# Nanobody design against enterobactin synthase component B

The target is bacterial enterobactin synthase component B.

Target sequence: MKKGKSHDKVRYAFLVCDMLNDFVKEGAALEVPRARTIIGNMKKELKKARKNRIPVIYCCDAHKNSDPEFNLWPRHAVRGTDGALVIEQLRPQKRDYRVQKTSYSCFYKTSLDRILKKLGITHVIITGVVTNICVLYTAADAYMRGYKIVVPDHCVAALTIREHQFALQQMKRIFHANVISVL

Starting nanobody, numbered sequentially along the chain: QVQLQESGGGLVQAGGSLRLSCTTSGRISSTYSISWFRQAPGEEREFVGAIQWSGKRTYYADSVKGRFTISRDNAKNTFYLQMNSLKTEDTAVYYCAASRGMGSYRPSAYDYWGQGTQVTVSS

Computed backbone of the complex, before any changes:
Amino acid sequence: MKKGKSHDKVRYAFLVCDMLNDFVKEGAALEVPRARTIIGNMKKELKKARKNRIPVIYCCDAHKNSDPEFNLWPRHAVRGTDGALVIEQLRPQKRDYRVQKTSYSCFYKTSLDRILKKLGITHVIITGVVTNICVLYTAADAYMRGYKIVVPDHCVAALTIREHQFALQQMKRIFHANVISVL
Amino acid sequence: QVQLQESGGGLVQAGGSLRLSCTTSGRISSTYSISWFRQAPGEEREFVGAIQWSGKRTYYADSVKGRFTISRDNAKNTFYLQMNSLKTEDTAVYYCAASRGMGSYRPSAYDYWGQGTQVTVSS
């Protein structure tokens, strides 16, 4: 008979999704204008996370030029280009974990689950862009793997308010995410 | 709601030029993706090109790159497809399409479609 260990110490990881030049900068290939509105909030929350020794994991699109995704989307976040770099304001630190992905979920065909398990993580704080794409599907995968989910709504952004609000409700209602306005 | 109407299609000799217009009604927000598609008889709709919702970037299918140019006039709620150096394989019905969210190169990503305008390129 398998017993859960949910009474053990809560251990958070802070996930930063796709805060890349190609999504955030004005005029970028897949610009999400609302992403610029969350930068200040993310800087504050990252500072708090690091002060409390919460592991920070950057999960970033990283495509080859030949990636078949470019049959569906404009070229973006190509390895070795400026567009694939995290924005300067949120620059990863040496101790931070980095995960490269080629699809929407940060878990899909990546080392993320192995990193989280090695660190003993129970709760994943999911931030970044896009709320109804990378963030939503990462939350879905986290839920199905038994992680508890926290989504600070001031640290996620989508192209439209409608898509953003739908994704937050979906994560809250279906994945039982703790959607909060203050972390 | 967004309504789209294409115009400017017609018959043109190979090597010639034609400019298509896509007039929109209703409010187009800065978050709408606007794209041109085309459909030859018996084929699926294929992506021709798009203008990013910010208006700062345009994207084109490889088959038309260098020959076609997309532009917009926000004051007139109009998008244009300038087609130069036309080839017989460019013969198709041309559609403009809009999506409220991020649009991909797939027709399924678009919520609003015009009726289409026929372009025929004769040899």

Every structure and outcome here is a computed prediction, not a laboratory measurement.

## Trial 1: Met102Val

Met102Val, in the binder's CDR3, gives a predicted loss. A long, flexible side chain becomes a short, branched one. Neither version can be placed reliably on the target, so contacts cannot explain the difference. The starting design remains the running best.

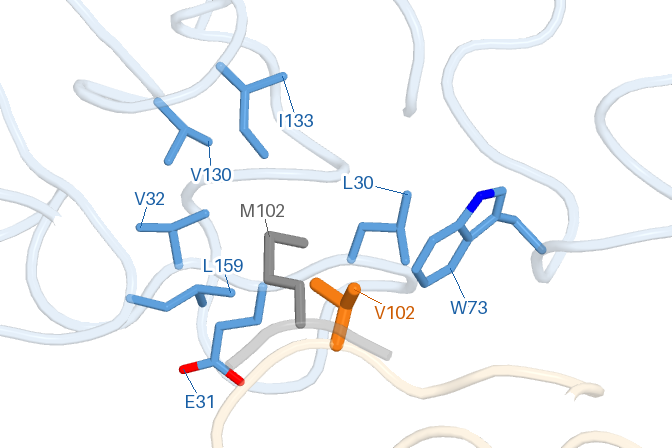
Met102Val near target Leu30, Val32, Trp73 and Leu159, with the old side chain in gray, the new one in orange and target residues in blue. Dashes in these pictures mark polar contacts in a single prediction; the discussion ignores those that don't recur across predictions.

## Trial 2: Gln52Arg + Arg106Leu

With Gln52Arg in CDR2 and Arg106Leu in CDR3, the modelled interaction gets stronger. The binder now settles into a credible position, where its Arg52 grazes target Leu30 and Pro74 and its Leu106 rests against target Leu72. A leucine plausibly suits that nonpolar neighbour better than a charged arginine does, but the two changes arrive together and neither can claim the gain alone. Both enter the running best.

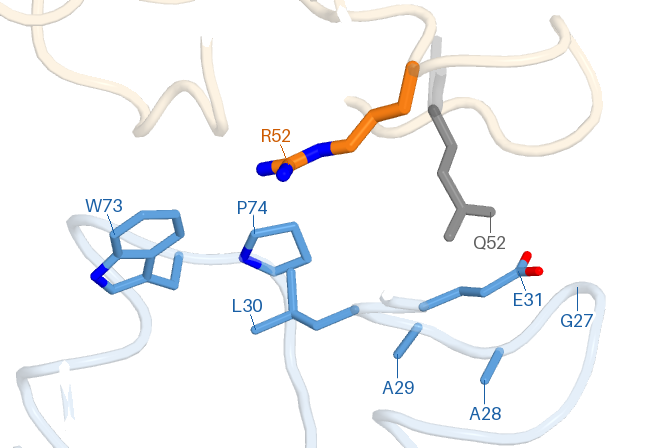
Gln52Arg beside the target stretch from Gly27 to Glu31, along with Trp73 and Pro74.

## Trial 3: Ser104Ile + Tyr105Met

The CDR3 pair Ser104Ile + Tyr105Met weakens the modelled interaction. In the running best, binder Ser104 lies against target Trp73. Binder Tyr105 covers target Asn71, Leu72, Trp73 and Pro74, and its backbone hydrogen-bonds to that of Leu72. After the changes, the binder's placement is uncertain. Flexible methionine may be a poor substitute for a broad, flat ring on this surface, although its effect cannot be separated from the isoleucine's. The pair is dropped.

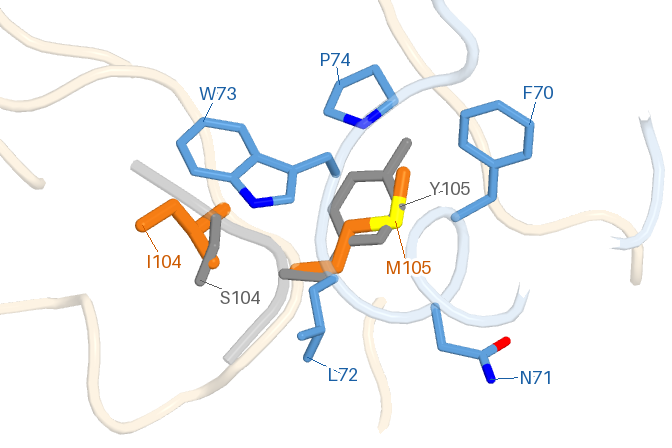
Ser104Ile + Tyr105Met with target residues Phe70 through Pro74.

## Trial 4: Gly103Pro

A predicted loss follows from Gly103Pro in CDR3. The binder's glycine only brushes target Trp73, and the proline version has no dependable arrangement on the target. Glycine permits many backbone shapes and proline very few, so the cost may lie in how this version of the loop bends. The running best is unchanged.

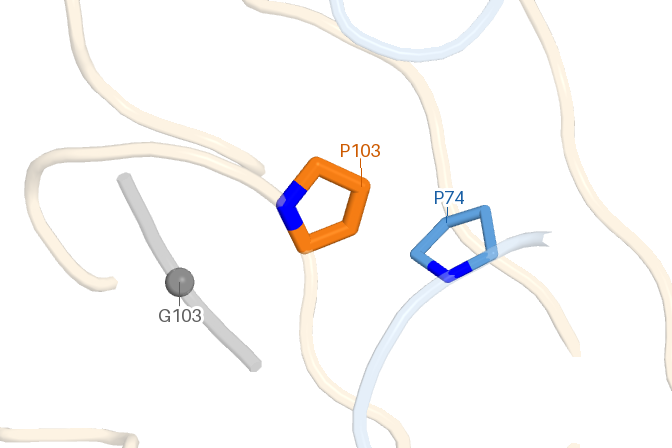
Gly103Pro next to target Pro74.

## Trial 5: Arg100Ala + Met102Phe + Ser104Ile + Tyr105Phe

Arg100Ala + Met102Phe + Ser104Ile + Tyr105Phe, all in CDR3, produces a predicted gain. Binder Arg100 sits near target Arg162, positive beside positive. Alanine removes that pairing and lightly touches target Leu159 and Thr160. Binder Met102 contacts target Trp73 and Leu159, while Phe102 keeps both and also reaches Leu30, Val32, Val130 and Ile133, apparently filling a hydrophobic pocket more completely.

Binder Ile104 lies on target Trp73 as the serine does. Phe105 preserves the tyrosine's contacts from target Asn71 to Pro74, including the backbone hydrogen bond, so these do not require the hydroxyl. Better pocket filling and less repulsion are both reasonable explanations, but no change is isolated. Since Ile104 is tolerated here, suspicion for the loss in trial 3 leans toward Met105. All four changes are carried forward.

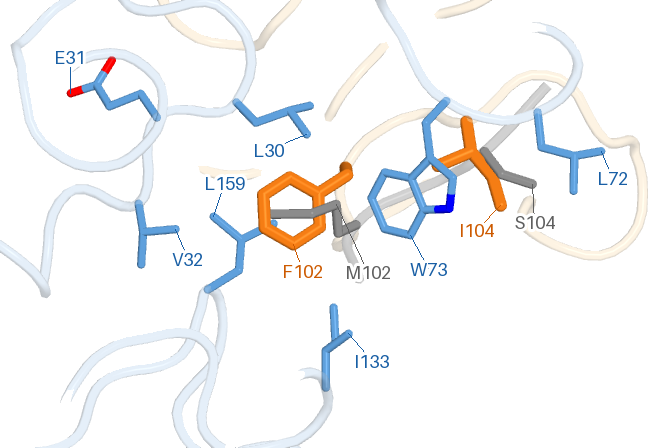
Met102Phe and Ser104Ile among target Leu30, Val32, Leu72, Trp73, Ile133 and Leu159.

## Trial 6: Tyr59Phe

The modelled interaction gets weaker with Tyr59Phe in CDR2. Binder Tyr59 hydrogen-bonds to the backbone of target Ala29 and leans on target Pro74. Phenylalanine keeps the ring but lacks the hydroxyl, and the complex is no longer predicted with confidence. The likely cause is the missing hydrogen bond, which would explain why a swap tolerated at binder position 105 is costly here. Tyr59 stays.

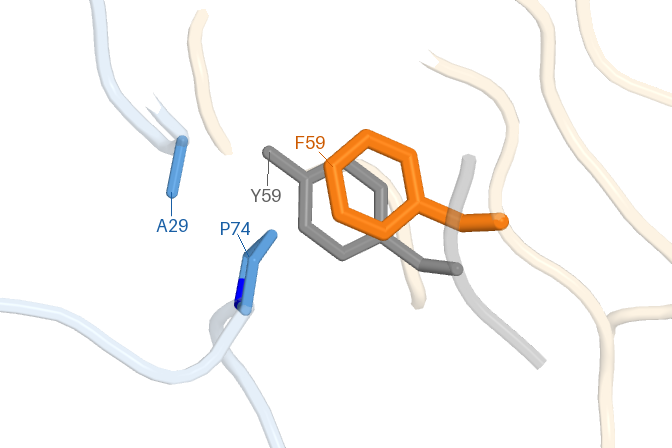
Tyr59Phe with target Ala29 and Pro74.

## Trial 7: Gly101Phe

Gly101Phe in CDR3 comes out as a predicted loss. Binder Gly101 makes only glancing contact with target Leu159, and with phenylalanine there the binder finds no convincing position. A nearby hydrophobic residue does not guarantee room for a ring: the new side chain may crowd the site, or the loop may need glycine's flexibility. The change is not kept.

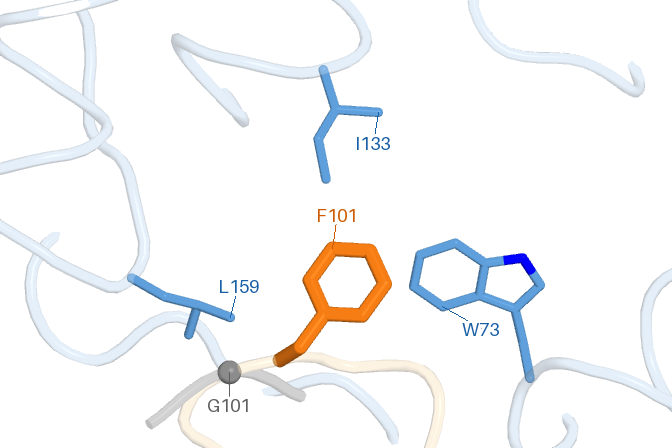
Gly101Phe near target Trp73, Ile133 and Leu159.

## Trial 8: Trp53Met

Trp53Met, in CDR2, makes the modelled interaction weaker. The binder's tryptophan spans target Glu31, Pro33 and Leu159, whereas the methionine variant is too uncertainly placed to assign contacts. A narrow, mobile side chain probably cannot cover the same surface as the rigid indole. The running best keeps Trp53.

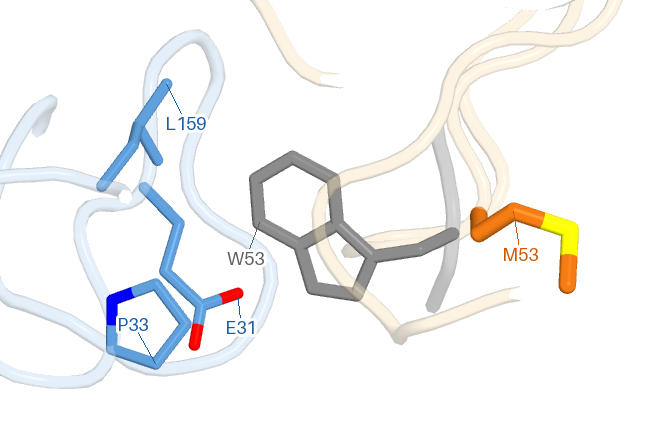
Trp53Met alongside target Glu31, Pro33 and Leu159.

## Trial 9: Phe105Gly

Phe105Gly in CDR3 brings a large predicted loss. Binder Phe105 lies across target Asn71, Leu72, Trp73 and Pro74, with a main-chain hydrogen bond to Leu72. With glycine, no reliable complex emerges. Glycine could in principle make the same backbone bond, so the loss suggests that the ring's packing matters, perhaps together with the restraint a side chain puts on the loop. Phe105 is retained.

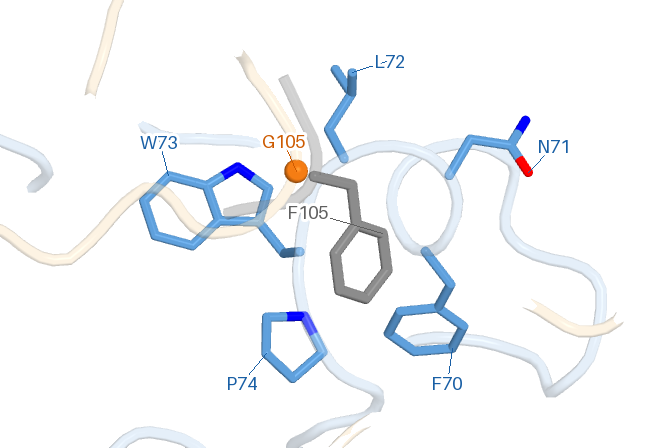
Phe105Gly against the target segment from Phe70 to Pro74.

## Trial 10: Ser33Thr + Arg52Gly + Lys56Arg + Gly101Ser

With Ser33Thr + Arg52Gly + Lys56Arg + Gly101Ser, spread over all three CDRs, the modelled interaction gets much weaker. In the running best, binder Arg52 hydrogen-bonds to the backbone of target Ala29 and Glu31 and sits against Leu30. Binder Lys56, also in CDR2, forms a salt bridge with target Glu26 and contacts Gly27. Binder Ser33 in CDR1 has no consistent partner, and Gly101 just reaches target Leu159.

The variant has no trustworthy placement. Arg52Gly is the leading suspect because it removes a hydrogen-bonding side chain, while Lys56Arg at least preserves the charge. Any of the four could contribute, however, and the set is discarded.

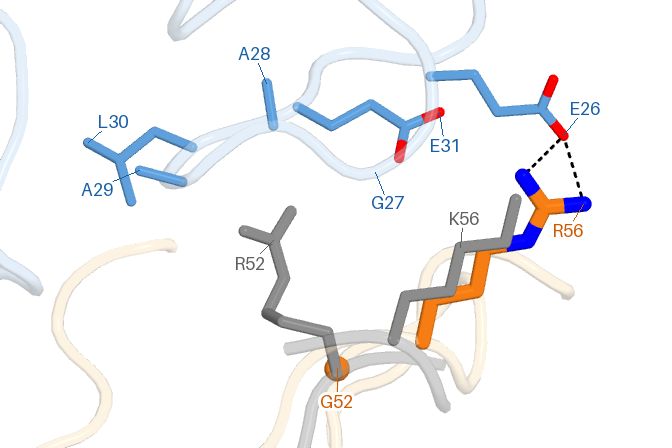
Arg52Gly and Lys56Arg along the target loop from Glu26 to Glu31.

## Trial 11: Gly103Pro

Gly103Pro, now made in the CDR3 inherited from trial 5, yields a predicted gain. Binder Gly103 has no lasting target contact in this setting, while proline settles against target Pro74. Elsewhere, binder Trp53 gives up its contact with target Leu159.

The same change is a predicted loss in trial 4, and the two backgrounds differ only at binder positions 100, 102, 104 and 105. Those neighbours may now favor a loop shape that proline can hold in place. Pro103 joins the running best.

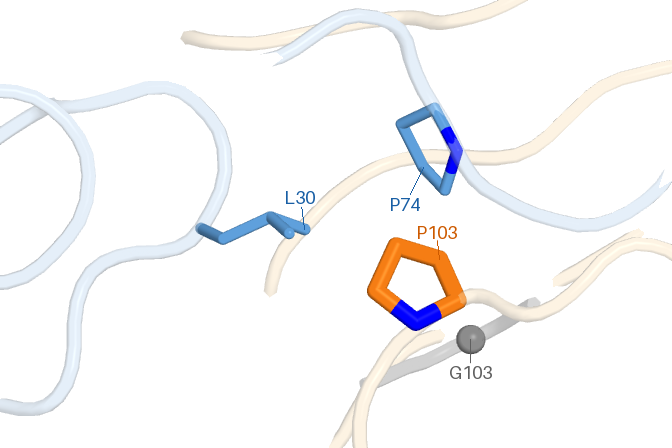
Gly103Pro with target Leu30 and Pro74.

## Trial 12: Arg52Gly + Trp53Ser + Gly101Ile + Ile104Leu

A large predicted loss comes with Arg52Gly + Trp53Ser + Gly101Ile + Ile104Leu. Beforehand, in the binder's CDR2, Arg52 hydrogen-bonds to the backbone of target Glu31 and Trp53 rests on target Pro33. In CDR3, Gly101 skims target Leu159 and Ile104 meets target Trp73. Afterward, the binder's position is unresolved.

Removing two large neighbouring side chains probably undermines CDR2's hold, and bulk at position 101 may cause the same trouble as in trial 7. Arg52Gly is shared with trial 10, which is suggestive but does not isolate it. None of these changes is kept.

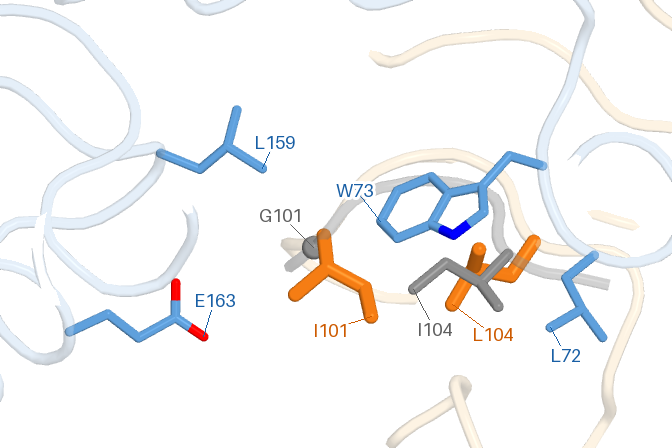
Gly101Ile and Ile104Leu near target Leu72, Trp73, Leu159 and Glu163.

## Trial 13: Phe102Tyr + Ile104Asn

Phe102Tyr + Ile104Asn in CDR3 leaves the modelled interaction far weaker. Binder Tyr102 still contacts target Leu30, Trp73, Ile133 and Leu159 and gains hydrogen bonds to the backbone of Leu30 and Glu31, but it loses the phenylalanine's contacts with Val32 and Val130. Binder Asn104 remains against target Trp73.

Both changes bring polar groups onto largely nonpolar surface. The new hydrogen bonds may not repay the lost packing and the cost of stripping water from those groups, though each change's share is unknown. Phe102 and Ile104 stay.

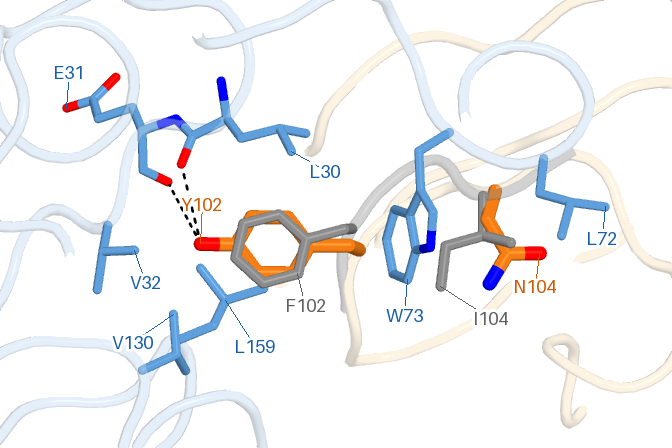
Phe102Tyr + Ile104Asn among target Leu30, Glu31, Val32, Trp73, Val130 and Leu159.

## Trial 14: Ser33Thr

Ser33Thr alone, in CDR1, strengthens the modelled interaction. Neither serine nor threonine touches the target consistently, so contacts do not explain the gain. The extra methyl group might help support the binder's own loops, but that is conjecture. Its presence in the losing set of trial 10 shows how little a combined result can say about one member. Thr33 is carried forward.

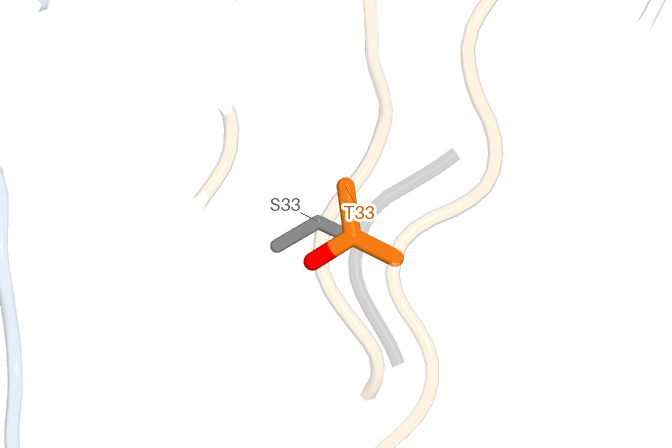
Ser33Thr on the binder, with no target residue near enough to be drawn.

## Trial 15: Trp53Tyr

Trp53Tyr in CDR2 leaves the modelled interaction essentially unchanged. By now binder Trp53 only grazes target Pro33, and tyrosine makes no persistent contact. With so little interface at stake, one aromatic residue appears to serve about as well as the other. The running best keeps Trp53.

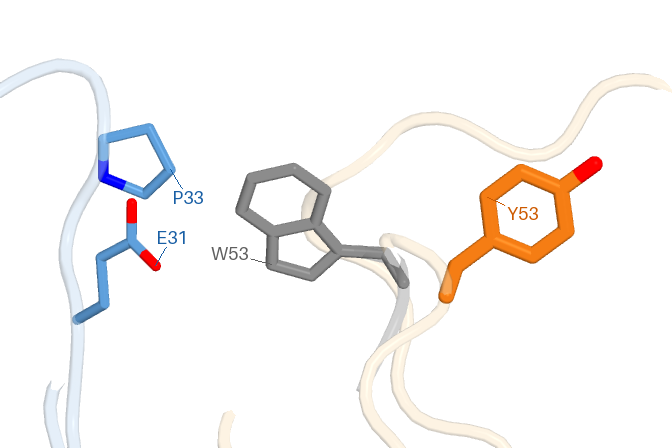
Trp53Tyr near target Glu31 and Pro33.

## Final design

The overall best is the design from trial 14, carrying Ser33Thr + Gln52Arg + Arg100Ala + Met102Phe + Gly103Pro + Ser104Ile + Tyr105Phe + Arg106Leu. Its modelled interaction is far stronger than that of the starting design, and its interface is predicted with moderate confidence.

Final sequence: QVQLQESGGGLVQAGGSLRLSCTTSGRISSTYTISWFRQAPGEEREFVGAIRWSGKRTYYADSVKGRFTISRDNAKNTFYLQMNSLKTEDTAVYYCAASAGFPIFLPSAYDYWGQGTQVTVSS

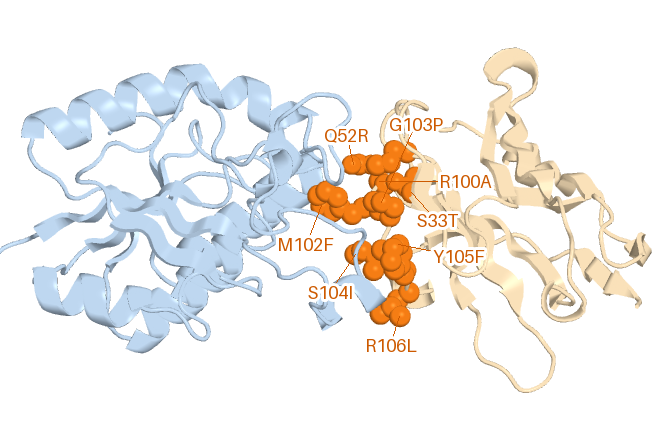
The whole final complex, with the target in pale blue, the binder in pale orange and side chains that differ from the start as orange spheres.

## What this target wants from a binder

The predictions favor a nonpolar run of CDR3 residues built around two aromatic rings. In the final design, binder Phe102 occupies the pocket formed by target Leu30, Val32, Trp73, Ile133 and Leu159. Binder Phe105 covers target Asn71 through Pro74 and pairs its backbone with that of Leu72. Around them, the binder's Ile104 meets target Trp73, its Leu106 meets target Leu72, and its Pro103 meets target Leu30 and Pro74. The proline is favored only once the surrounding loop has changed.

In CDR2, the predictions favor polar side chains that engage the target loop from Glu26 to Glu31, mostly through its backbone. Binder Arg52, Arg57 and Tyr59 hydrogen-bond to target Glu31, Gly27 and Ala29 respectively, and binder Lys56 forms a salt bridge with target Glu26. Of these, only Tyr59 is tested alone, and its hydroxyl appears to matter. Toward the margins, the binder does about equally well with tryptophan or tyrosine at 53, and better with threonine than serine at 33.

The predictions argue against stripping the ring from binder position 105, removing the hydroxyl at 59, placing methionine at 53 or adding bulk at 101. Combined changes suggest, less firmly, avoiding glycine at 52, polar groups at 102 and 104, and a positive charge at 100 near target Arg162.